Scientist: This site poses a problem of mixed chemistry: an exposed strand with glycines that offer only backbone, surrounded by both greasy and charged side chains. It belongs to TsaE, a tRNA threonylcarbamoyladenosine biosynthesis protein from Alphaproteobacteria.

The target sequence is: MGNKEGGILRRDQLDEQAVARLGALLSSSLQPGDLITLSGTLGVGKSVMARAILRGLKVLDDIPSPTFTLVQHYPHAMIPAHHADLYRLQGGDDVLELGLEECLQEGILLVEWPERLGNINAISRLDIRLESAGDDMRHVVAMAQGSITQRLGSWPDLG

The starting minibinder, our first baseline, is: RVRVRVTKIPLGDGDEFLKFTYEDEDISDERMRFYLEFLEEKFLDDDDLFDGDEYTFWLDADDD

In silico complex, binder last:
Amino acid sequence: MGNKEGGILRRDQLDEQAVARLGALLSSSLQPGDLITLSGTLGVGKSVMARAILRGLKVLDDIPSPTFTLVQHYPHAMIPAHHADLYRLQGGDDVLELGLEECLQEGILLVEWPERLGNINAISRLDIRLESAGDDMRHVVAMAQGSITQRLGSWPDLG
Amino acid sequence: RVRVRVTKIPLGDGDEFLKFTYEDEDISDERMRFYLEFLEEKFLDDDDLFDGDEYTFWLDADDD
């Protein structure tokens, strides 16, 4: 089994509840070392999905937006989780000083606006893109690489 | 050219995960990402790209 694997999951015409349900479903496949990125325009539902993933990892307290603080840490989640929003970073800003590689080594790293992420070395990643479909609906495409690819299709069916 | 096997994996609730297995042990992660982005683009344009549970094809993403 030396073959390499990747994967694609696509859902069309999701309302906010469907985005949250998808985030909860994806959260069941996460393990330490996974990088999850969320891209898409402002208001498309990235924070809805991010919050749903964190709730799936049993973050029960308030989940504040990290847009101004850049990174929020949830070390007591079911898997240590780190939620970053890079929207406010400018070009050569010091993304390295945010400690994201350490976050990824400790648990999962969830990144909104990943365009500023740079060269983070993640061997297991799930890149999620949300695109507006009008009328509070969106399309979601998730692309998997690395060990998460095998987990997305092999978790026990819980429902 | 690389030979690719596609497997449809149900996630429940009607959702499906398309797993792509690249039959090239030496394929780089960068090359795999390029192919995933290419397949995603074609998949969004053709909802019935793959019929059945498993399908194998050759993928040639450039002329070089």
């Amino acid at each position: 089994m030396g073959n390499k694997e990747g994967g694609i999951l696509r859902r069309d015409q999701l309302d906010e509840q469907a985005v949250a349900r998808l985030g909860a479903l994806l959260s069941s496949s996460l393990q330490p070392g996974d990088l999850i990125t969320l891209s898409g325009t402002l208001g498309v539902g990235k924070s809805v999905m991010a919050r749903a993933i964190l709730r799936g990892l049993k973050v029960l307290d308030d989940i504040p937006s990290p847009t101004f603080t850049l990174v929020q840490h949830y070390p007591h989640a079911m898997i240590p989780a780190h939620h970053a929003d890079l929207y406010r970073l400018q070009g050569g800003d010091d993304v390295l000083e945010l400690g994201l590689e350490e976050c990824l080594q400790e648990g999962i790293l969830l990144v909104e606006w990943p365009e500023r992420l740079g060269n983070i070395n993640a061997i297991s990643r799930l890149d999620i893109r949300l695109e507006s479909a009008g009328d509070d609906m969106r399309h979601v495409v998730a692309m998997a690489q690395g060990s998460i690819t095998q987990r997305l299709g092999s978790w026990p069916d819980l429902g | 050219r690389v030979r690719v096997r596609v497997t449809k994996i149900p996630l429940g609730d009607g959702d499906e995960f398309l797993k792509f297995t690249y039959e090239d042990e030496d394929i780089s992660d960068e090359r795999m990402r390029f192919y995933l982005e290419f397949l995603e683009e074609k998949f969004l344009d053709d909802d019935d790209l793959f019929d059945g549970d498993e399908y194998t094809f050759w993928l040639d993403a450039d002329d070089d």

Colleague: The binder's second strand pairs with the target's Lys4 to Ile8, and its helix lies across the neighbouring sheet. These structures are predictions, and every binding outcome is computed from them, not measured.

Scientist: The first trial changes the binder's Glu16 to Val, Ile27 to Leu, Leu44 to Val and Glu54 to Thr. Is the variant predicted to bind more tightly than the baseline?

Colleague: Yes, more tightly, and it becomes the baseline. The contacts hardly explain why. Val44 rests against target Arg10 as leucine did, Leu27 keeps the backbone hydrogen bond to target Lys4, and positions 16 and 54 make little or no contact.

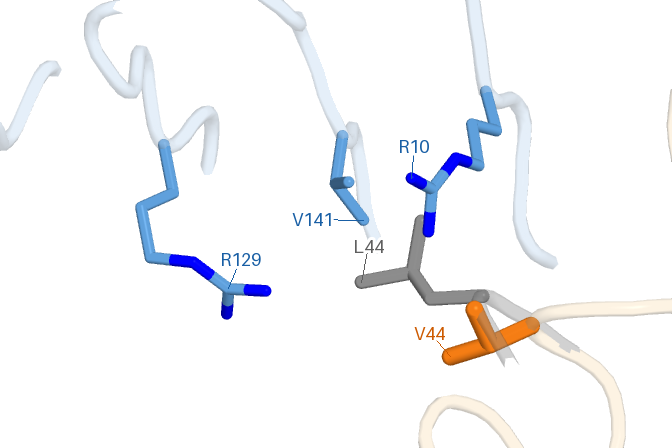
Leu44 to Val near target Arg10, Arg129 and Val141, with the old side chain gray, the new one orange and the target's residues blue. These views use one predicted model apiece and draw its polar contacts as dashes; a bond that most other predictions lack is treated as absent in the text.

Scientist: Would Tyr22 to Thr with Arg33 to Asn strengthen the modelled grip?

Colleague: No, they weaken it. On the second strand, Thr22 keeps its backbone pairing with target Lys4 but no longer reaches target Glu5. In the helix, Asn33 removes a positive charge near target Arg125 and only grazes target Gln145. Losing the ring may outweigh that relief.

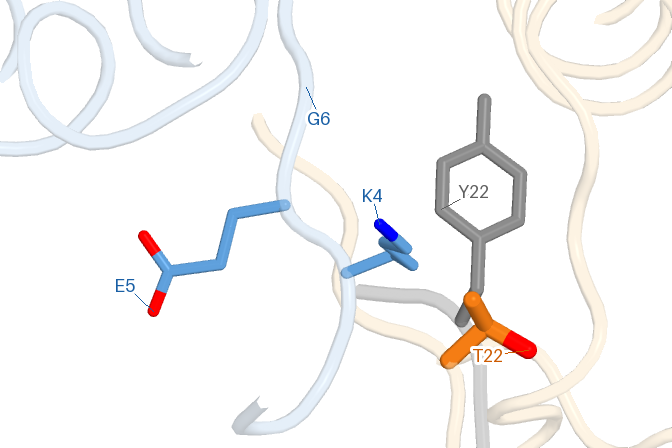
Tyr22 to Thr beside target Lys4, Glu5 and Gly6.

Scientist: Can you tell me whether Ile9 to Leu, Leu11 to Val, Tyr22 to Glu and Arg33 to Trp damage the interface?

Colleague: Yes, predicted binding suffers badly, and no reliable complex emerges. In the baseline, Ile9 touches target Gly153, Leu11 meets target Leu9 and Trp155, and Tyr22 lies against target Glu5. A glutamate there might be repelled, but any of the substitutions could be responsible.

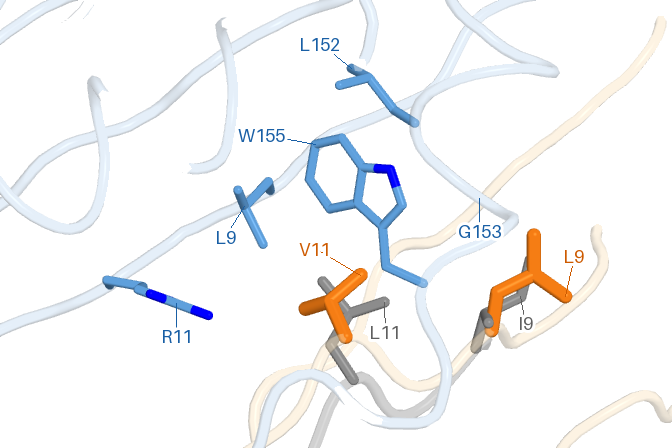
Leu11 to Val and Ile9 to Leu near target Leu9, Gly153 and Trp155.

Scientist: What is the predicted effect of Asp29 to Glu with Leu36 to Lys?

Colleague: Negative, strongly so, with no trustworthy placement of the binder. Both sit in the helix, where Asp29 forms a salt bridge with target Lys4 and Leu36 covers target Gly6, Gly7 and Ile8. Burying lysine's charge there is the likelier problem.

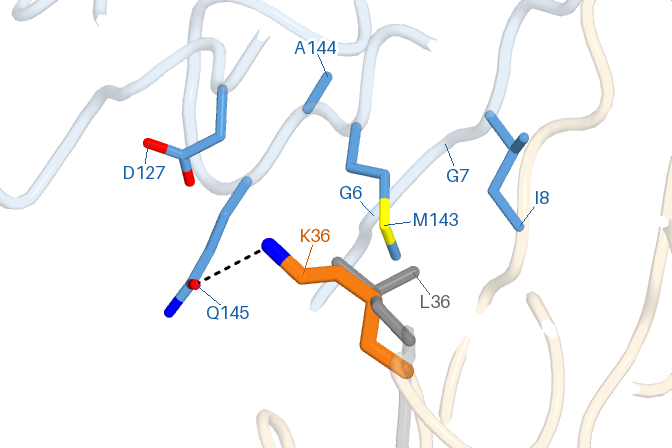
Leu36 to Lys facing target Gly6, Gly7, Ile8 and Gln145.

Scientist: With Leu11 to Lys and Tyr22 to Phe, is the variant expected to bind more tightly?

Colleague: Yes, and this is the new baseline. On the first strand, position 11 trades hydrophobic packing against target Leu9 and Trp155 for hydrogen bonds to the backbone of target Leu152 and Ser154. Lysine's amine plausibly suits the carbonyls at that helix end. Phe22 keeps a ring and the pairing with target Lys4, and may share the credit.

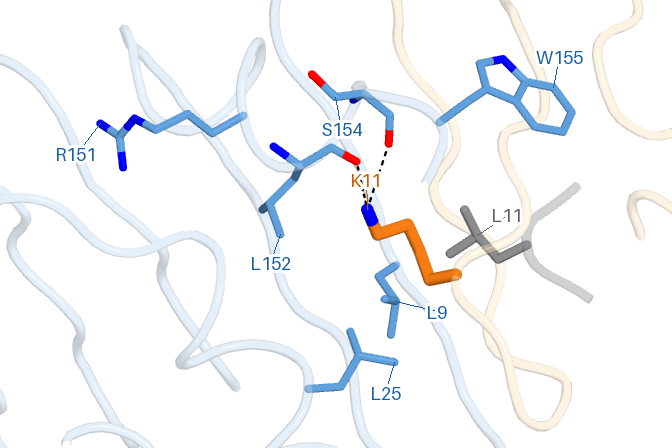
Leu11 to Lys near target Leu152, Ser154 and Trp155.

Scientist: Would Glu25 to Arg with Leu36 to Ile strengthen the computed grip?

Colleague: No, it stays roughly where it was, so the baseline stands. In its loop, Arg25 still touches target Gly2 but loses their backbone hydrogen bond. Ile36 covers target Gly6 and Met143 as leucine did, exchanging target Gln145 for Gly7 and Ile8. A similar hydrophobic side chain seems to serve.

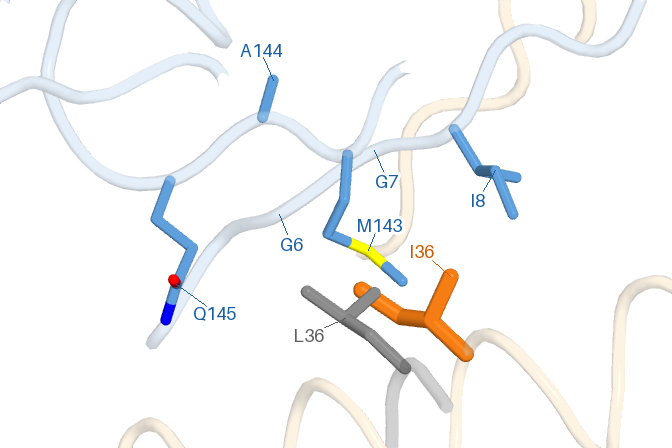
Leu36 to Ile against target Gly6, Gly7, Ile8 and Met143.

Scientist: Do Phe20 to Asn and Phe22 to His damage the interface?

Colleague: Yes, predicted binding suffers severely, leaving no dependable arrangement to inspect. The baseline's phenylalanines pair through their backbones with target Gly6 and Lys4, and Phe20 packs against target Ile8. Polar replacements may undermine that packing or the binder's own fold.

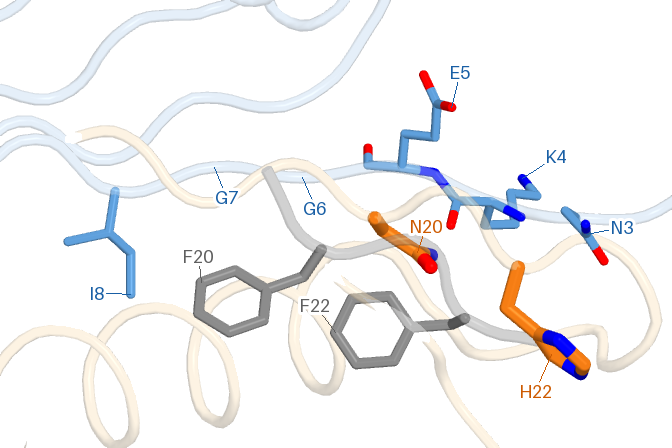
Phe20 to Asn and Phe22 to His, laid onto the earlier design's pose beside target Lys4, Gly6 and Ile8.

Scientist: What is the predicted effect of Phe17 to Glu, Glu23 to Arg, Asp24 to Asn and Glu37 to Arg?

Colleague: Strongly negative, and the binder has no convincing position. Loop residues 23 and 24 only skim the target, while Glu37 contacts target Met143. Phe17 fills a pocket lined by target Gly7, Ile8, Ala144, Thr149, Leu152 and Gly153, so a charge in that largely nonpolar space is the main suspect.

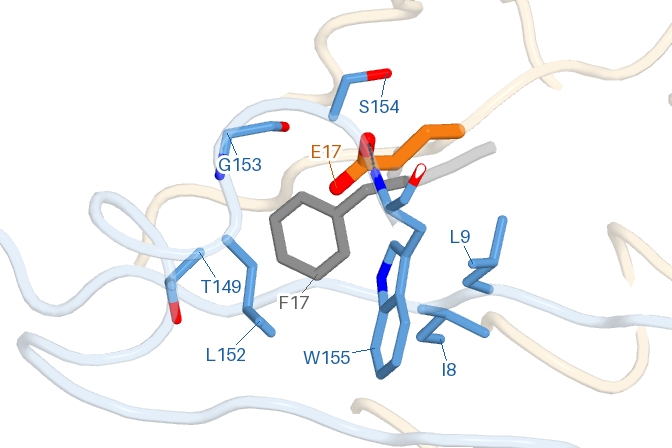
Phe17 to Glu among target Ile8, Thr149, Leu152 and Gly153.

Scientist: Is a variant with Asp15 to Leu and Leu18 to Tyr predicted to bind more tightly?

Colleague: Yes, and both are carried into the baseline. Leu15 gives up aspartate's salt bridge with target Arg11 but still packs against it, adding target Leu9 and Leu22. Tyr18 preserves the pairing with target Ile8, and the binder's Val16 now pairs with target Arg10. More hydrophobic cover and a longer strand pairing may explain the gain.

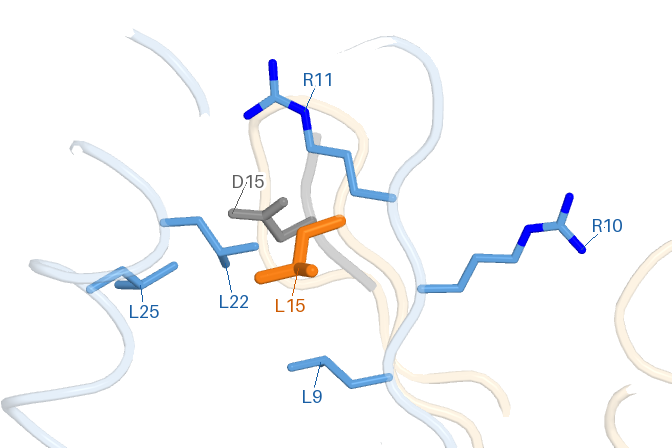
Asp15 to Leu near target Leu9, Arg11 and Leu22.

Scientist: Would Leu15 to Met, Phe17 to Tyr, Phe22 to Tyr and Asp51 to Met strengthen the grip?

Colleague: No, the predicted grip weakens. Met15 leaves target Leu9 and Leu22 for Trp155, which may be the cost. Tyr17 stays in the pocket and hydrogen-bonds to the backbone of target Thr149. Tyr22 adds packing against target Lys4 and Glu5, and position 51 stays off the interface.

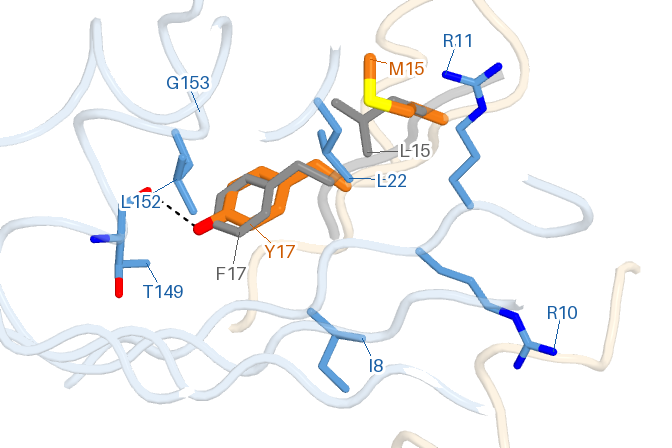
Phe17 to Tyr and Leu15 to Met near target Arg11, Leu22, Thr149 and Leu152.

Scientist: Can you say whether Glu25 to Asp and Glu37 to Arg harm the interface?

Colleague: They likely don't: predicted binding holds, and we keep the baseline. Position 25 is peripheral with either acid. Arg37 lies against target Met143 as glutamate did, suggesting that this contact depends little on charge.

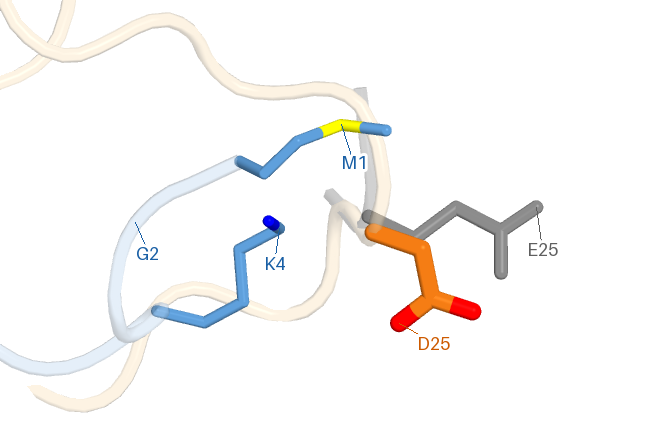
Glu25 to Asp near target Met1, Gly2 and Lys4.

Scientist: How do Phe17 to Tyr and Val44 to Ala affect modelled binding?

Colleague: Neutrally, so neither is kept. Tyr17 retains most pocket contacts and again bonds to the backbone of target Thr149, while the smaller Ala44 loses target Ile8. Tyrosine seems tolerated, which points to its companions in the earlier trial as the trouble.

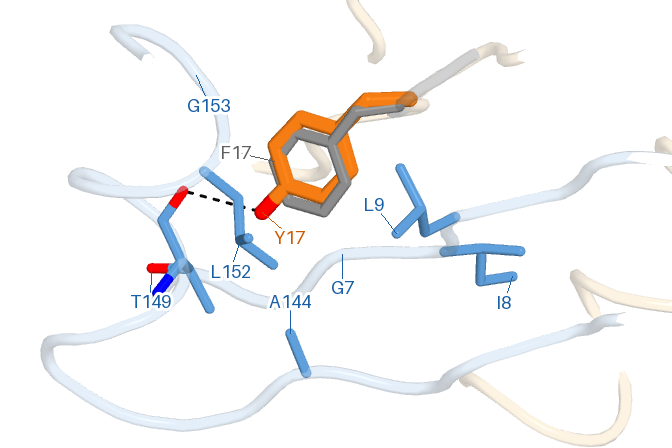
Phe17 to Tyr among target Ile8, Leu9, Thr149 and Leu152.

Scientist: With Glu23 to Leu and Met32 to Asp, is predicted binding tighter?

Colleague: No, far less tight. Position 23 only brushes target Asn3 either way. Met32 reaches from the helix to target Lys4, Glu5 and Gln145, and the short aspartate scarcely meets them. Lost packing and a charge near the paired strands probably account for the drop.

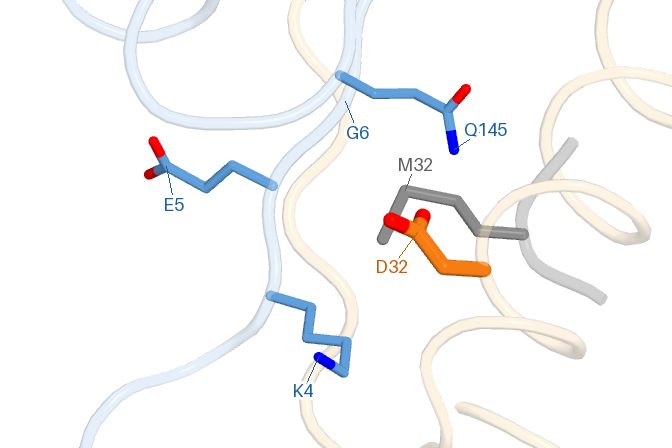
Met32 to Asp near target Lys4, Glu5 and Gln145.

Scientist: Would Phe17 to Leu with Asp51 to Trp strengthen the expected grip?

Colleague: No, they weaken it. Position 51 remains away from the target, while Leu17 keeps only target Leu9 and Leu152 of the ring's many neighbours. Being hydrophobic appears insufficient for a pocket this broad.

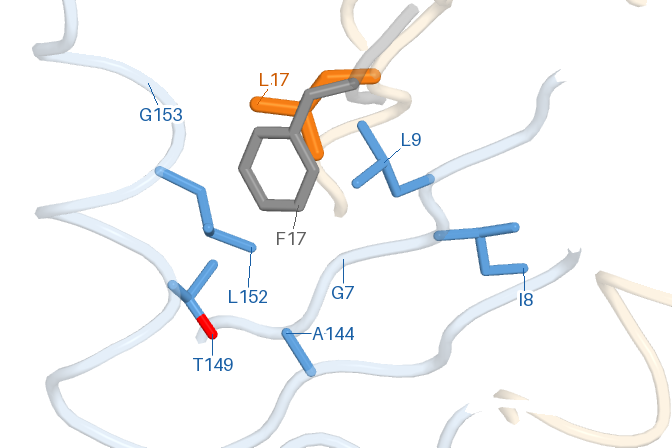
Phe17 to Leu among target Leu9, Thr149, Leu152 and Gly153.

Scientist: Do Lys11 to Val, Lys19 to Gln, Glu23 to Thr and Glu37 to Arg damage the interface?

Colleague: Yes, predicted binding suffers greatly. Val11 touches target Trp155 but cannot replace lysine's hydrogen bond to the backbone of target Leu152. Gln19 stays on target Thr149 and adds a bond to target Glu5, while positions 23 and 37 keep their contacts. The binder's Val16 also unpairs from target Arg10. I suspect Val11, though it isn't isolated.

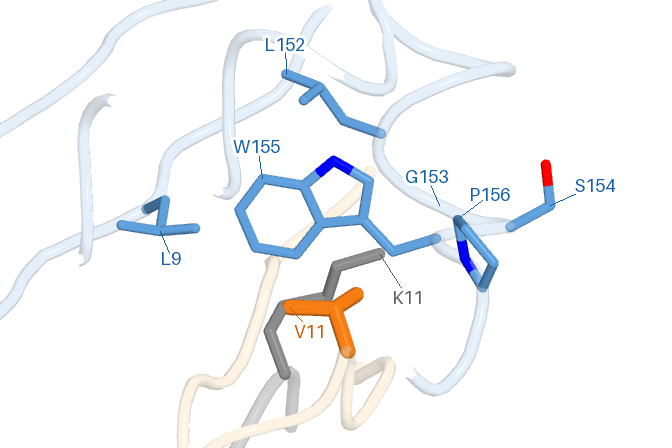
Lys11 to Val near target Leu152, Ser154 and Trp155.

Scientist: What is the computed effect of Phe20 to Met, Phe22 to Tyr, Glu25 to Arg and Leu36 to Gln?

Colleague: Negative. Met20 and Tyr22 keep their strand pairing, and Arg25 settles against target Met1 and Gly2. Gln36 gains a hydrogen bond to the backbone of target Gly7 but loses target Met143 and Gln145. That may be a poor exchange for leucine's packing, though Met20 could also contribute.

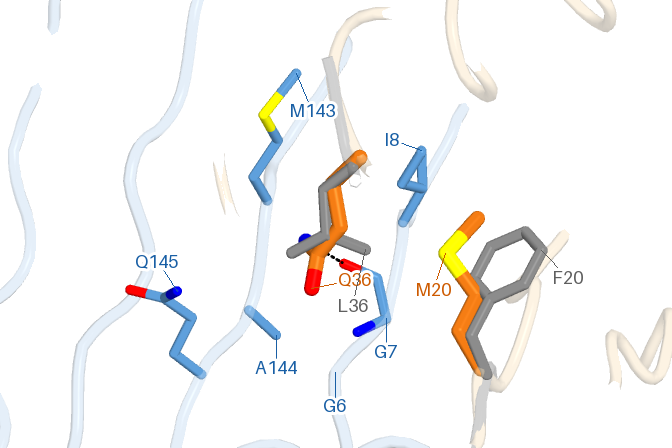
Leu36 to Gln and Phe20 to Met near target Gly6, Gly7, Ile8 and Met143.

Scientist: Is the variant with Arg33 to Asn and Asp45 to Ala predicted to bind more tightly?

Colleague: No, about as tightly, so the baseline remains. Asn33 loses a salt bridge with target Asp127 and a hydrogen bond to target Gln145, but also the like charge beside target Arg125, so these may cancel. Ala45, in a loop, gives up a salt bridge with target Arg10. This suggests Thr22 was the liability when Asn33 appeared before.

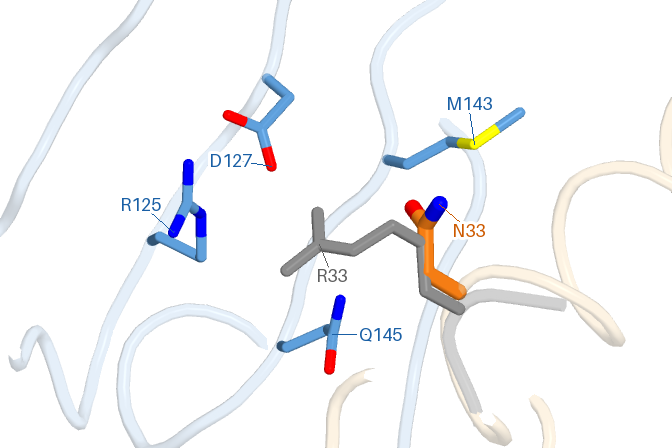
Arg33 to Asn near target Arg125, Asp127 and Gln145.

Scientist: Would Val16 to Asn, Phe20 to Met, Leu27 to Phe and Arg33 to Glu strengthen the grip?

Colleague: No, the predicted grip weakens sharply. Asn16 and Met20 keep their backbone pairing, but Phe27 loses the hydrogen bond to target Lys4. Glu33 forfeits arginine's bonds and may be repelled by target Asp127. The blame cannot be assigned to one substitution.

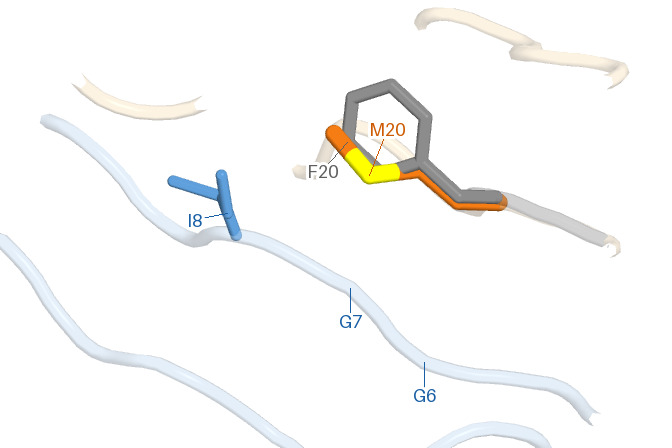
Phe20 to Met beside target Gly6, Gly7 and Ile8.

Scientist: Which design is best overall?

Colleague: The one carrying Leu11 to Lys, Asp15 to Leu, Glu16 to Val, Leu18 to Tyr, Tyr22 to Phe, Ile27 to Leu, Leu44 to Val and Glu54 to Thr. It is predicted to bind far better than the start, with a confidently modelled interface.

Its sequence is: RVRVRVTKIPKGDGLVFYKFTFEDEDLSDERMRFYLEFLEEKFVDDDDLFDGDTYTFWLDADDD

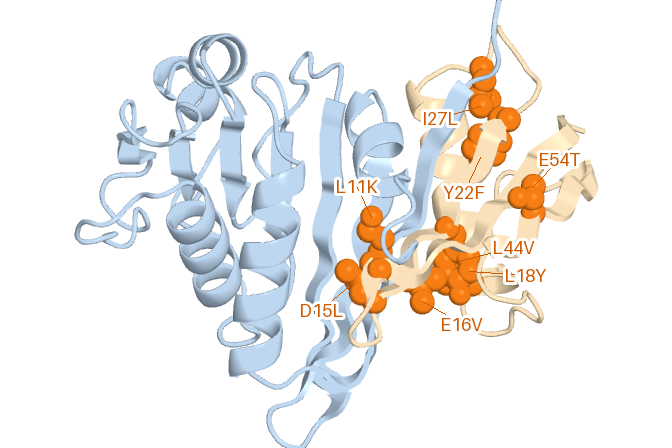
The final complex, with the target pale blue, the binder pale orange and side chains that differ from the start as orange spheres.

Scientist: So what does this target want from a binder?

Colleague: The predictions favor a strand whose positions 16, 18, 20 and 22 pair with target Arg10, Ile8, Gly6 and Lys4, preferably with phenylalanine at 20 and 22. They favor an aromatic ring at 17 to fill the pocket by target Leu152, leucine at 15 against target Leu9 and Leu22, and lysine at 11 to reach the target's backbone. On the helix, they favor methionine at 32 and leucine or isoleucine at 36.

Binder positions 25 and 37 look permissive, and the salt bridges from 33 and 45 seem dispensable. Since substitutions came in groups, these assignments are inferences. The predictions argue most against charge at 17, 32 or 36, against smaller or polar replacements for the strand's phenylalanine rings, and against valine at 11.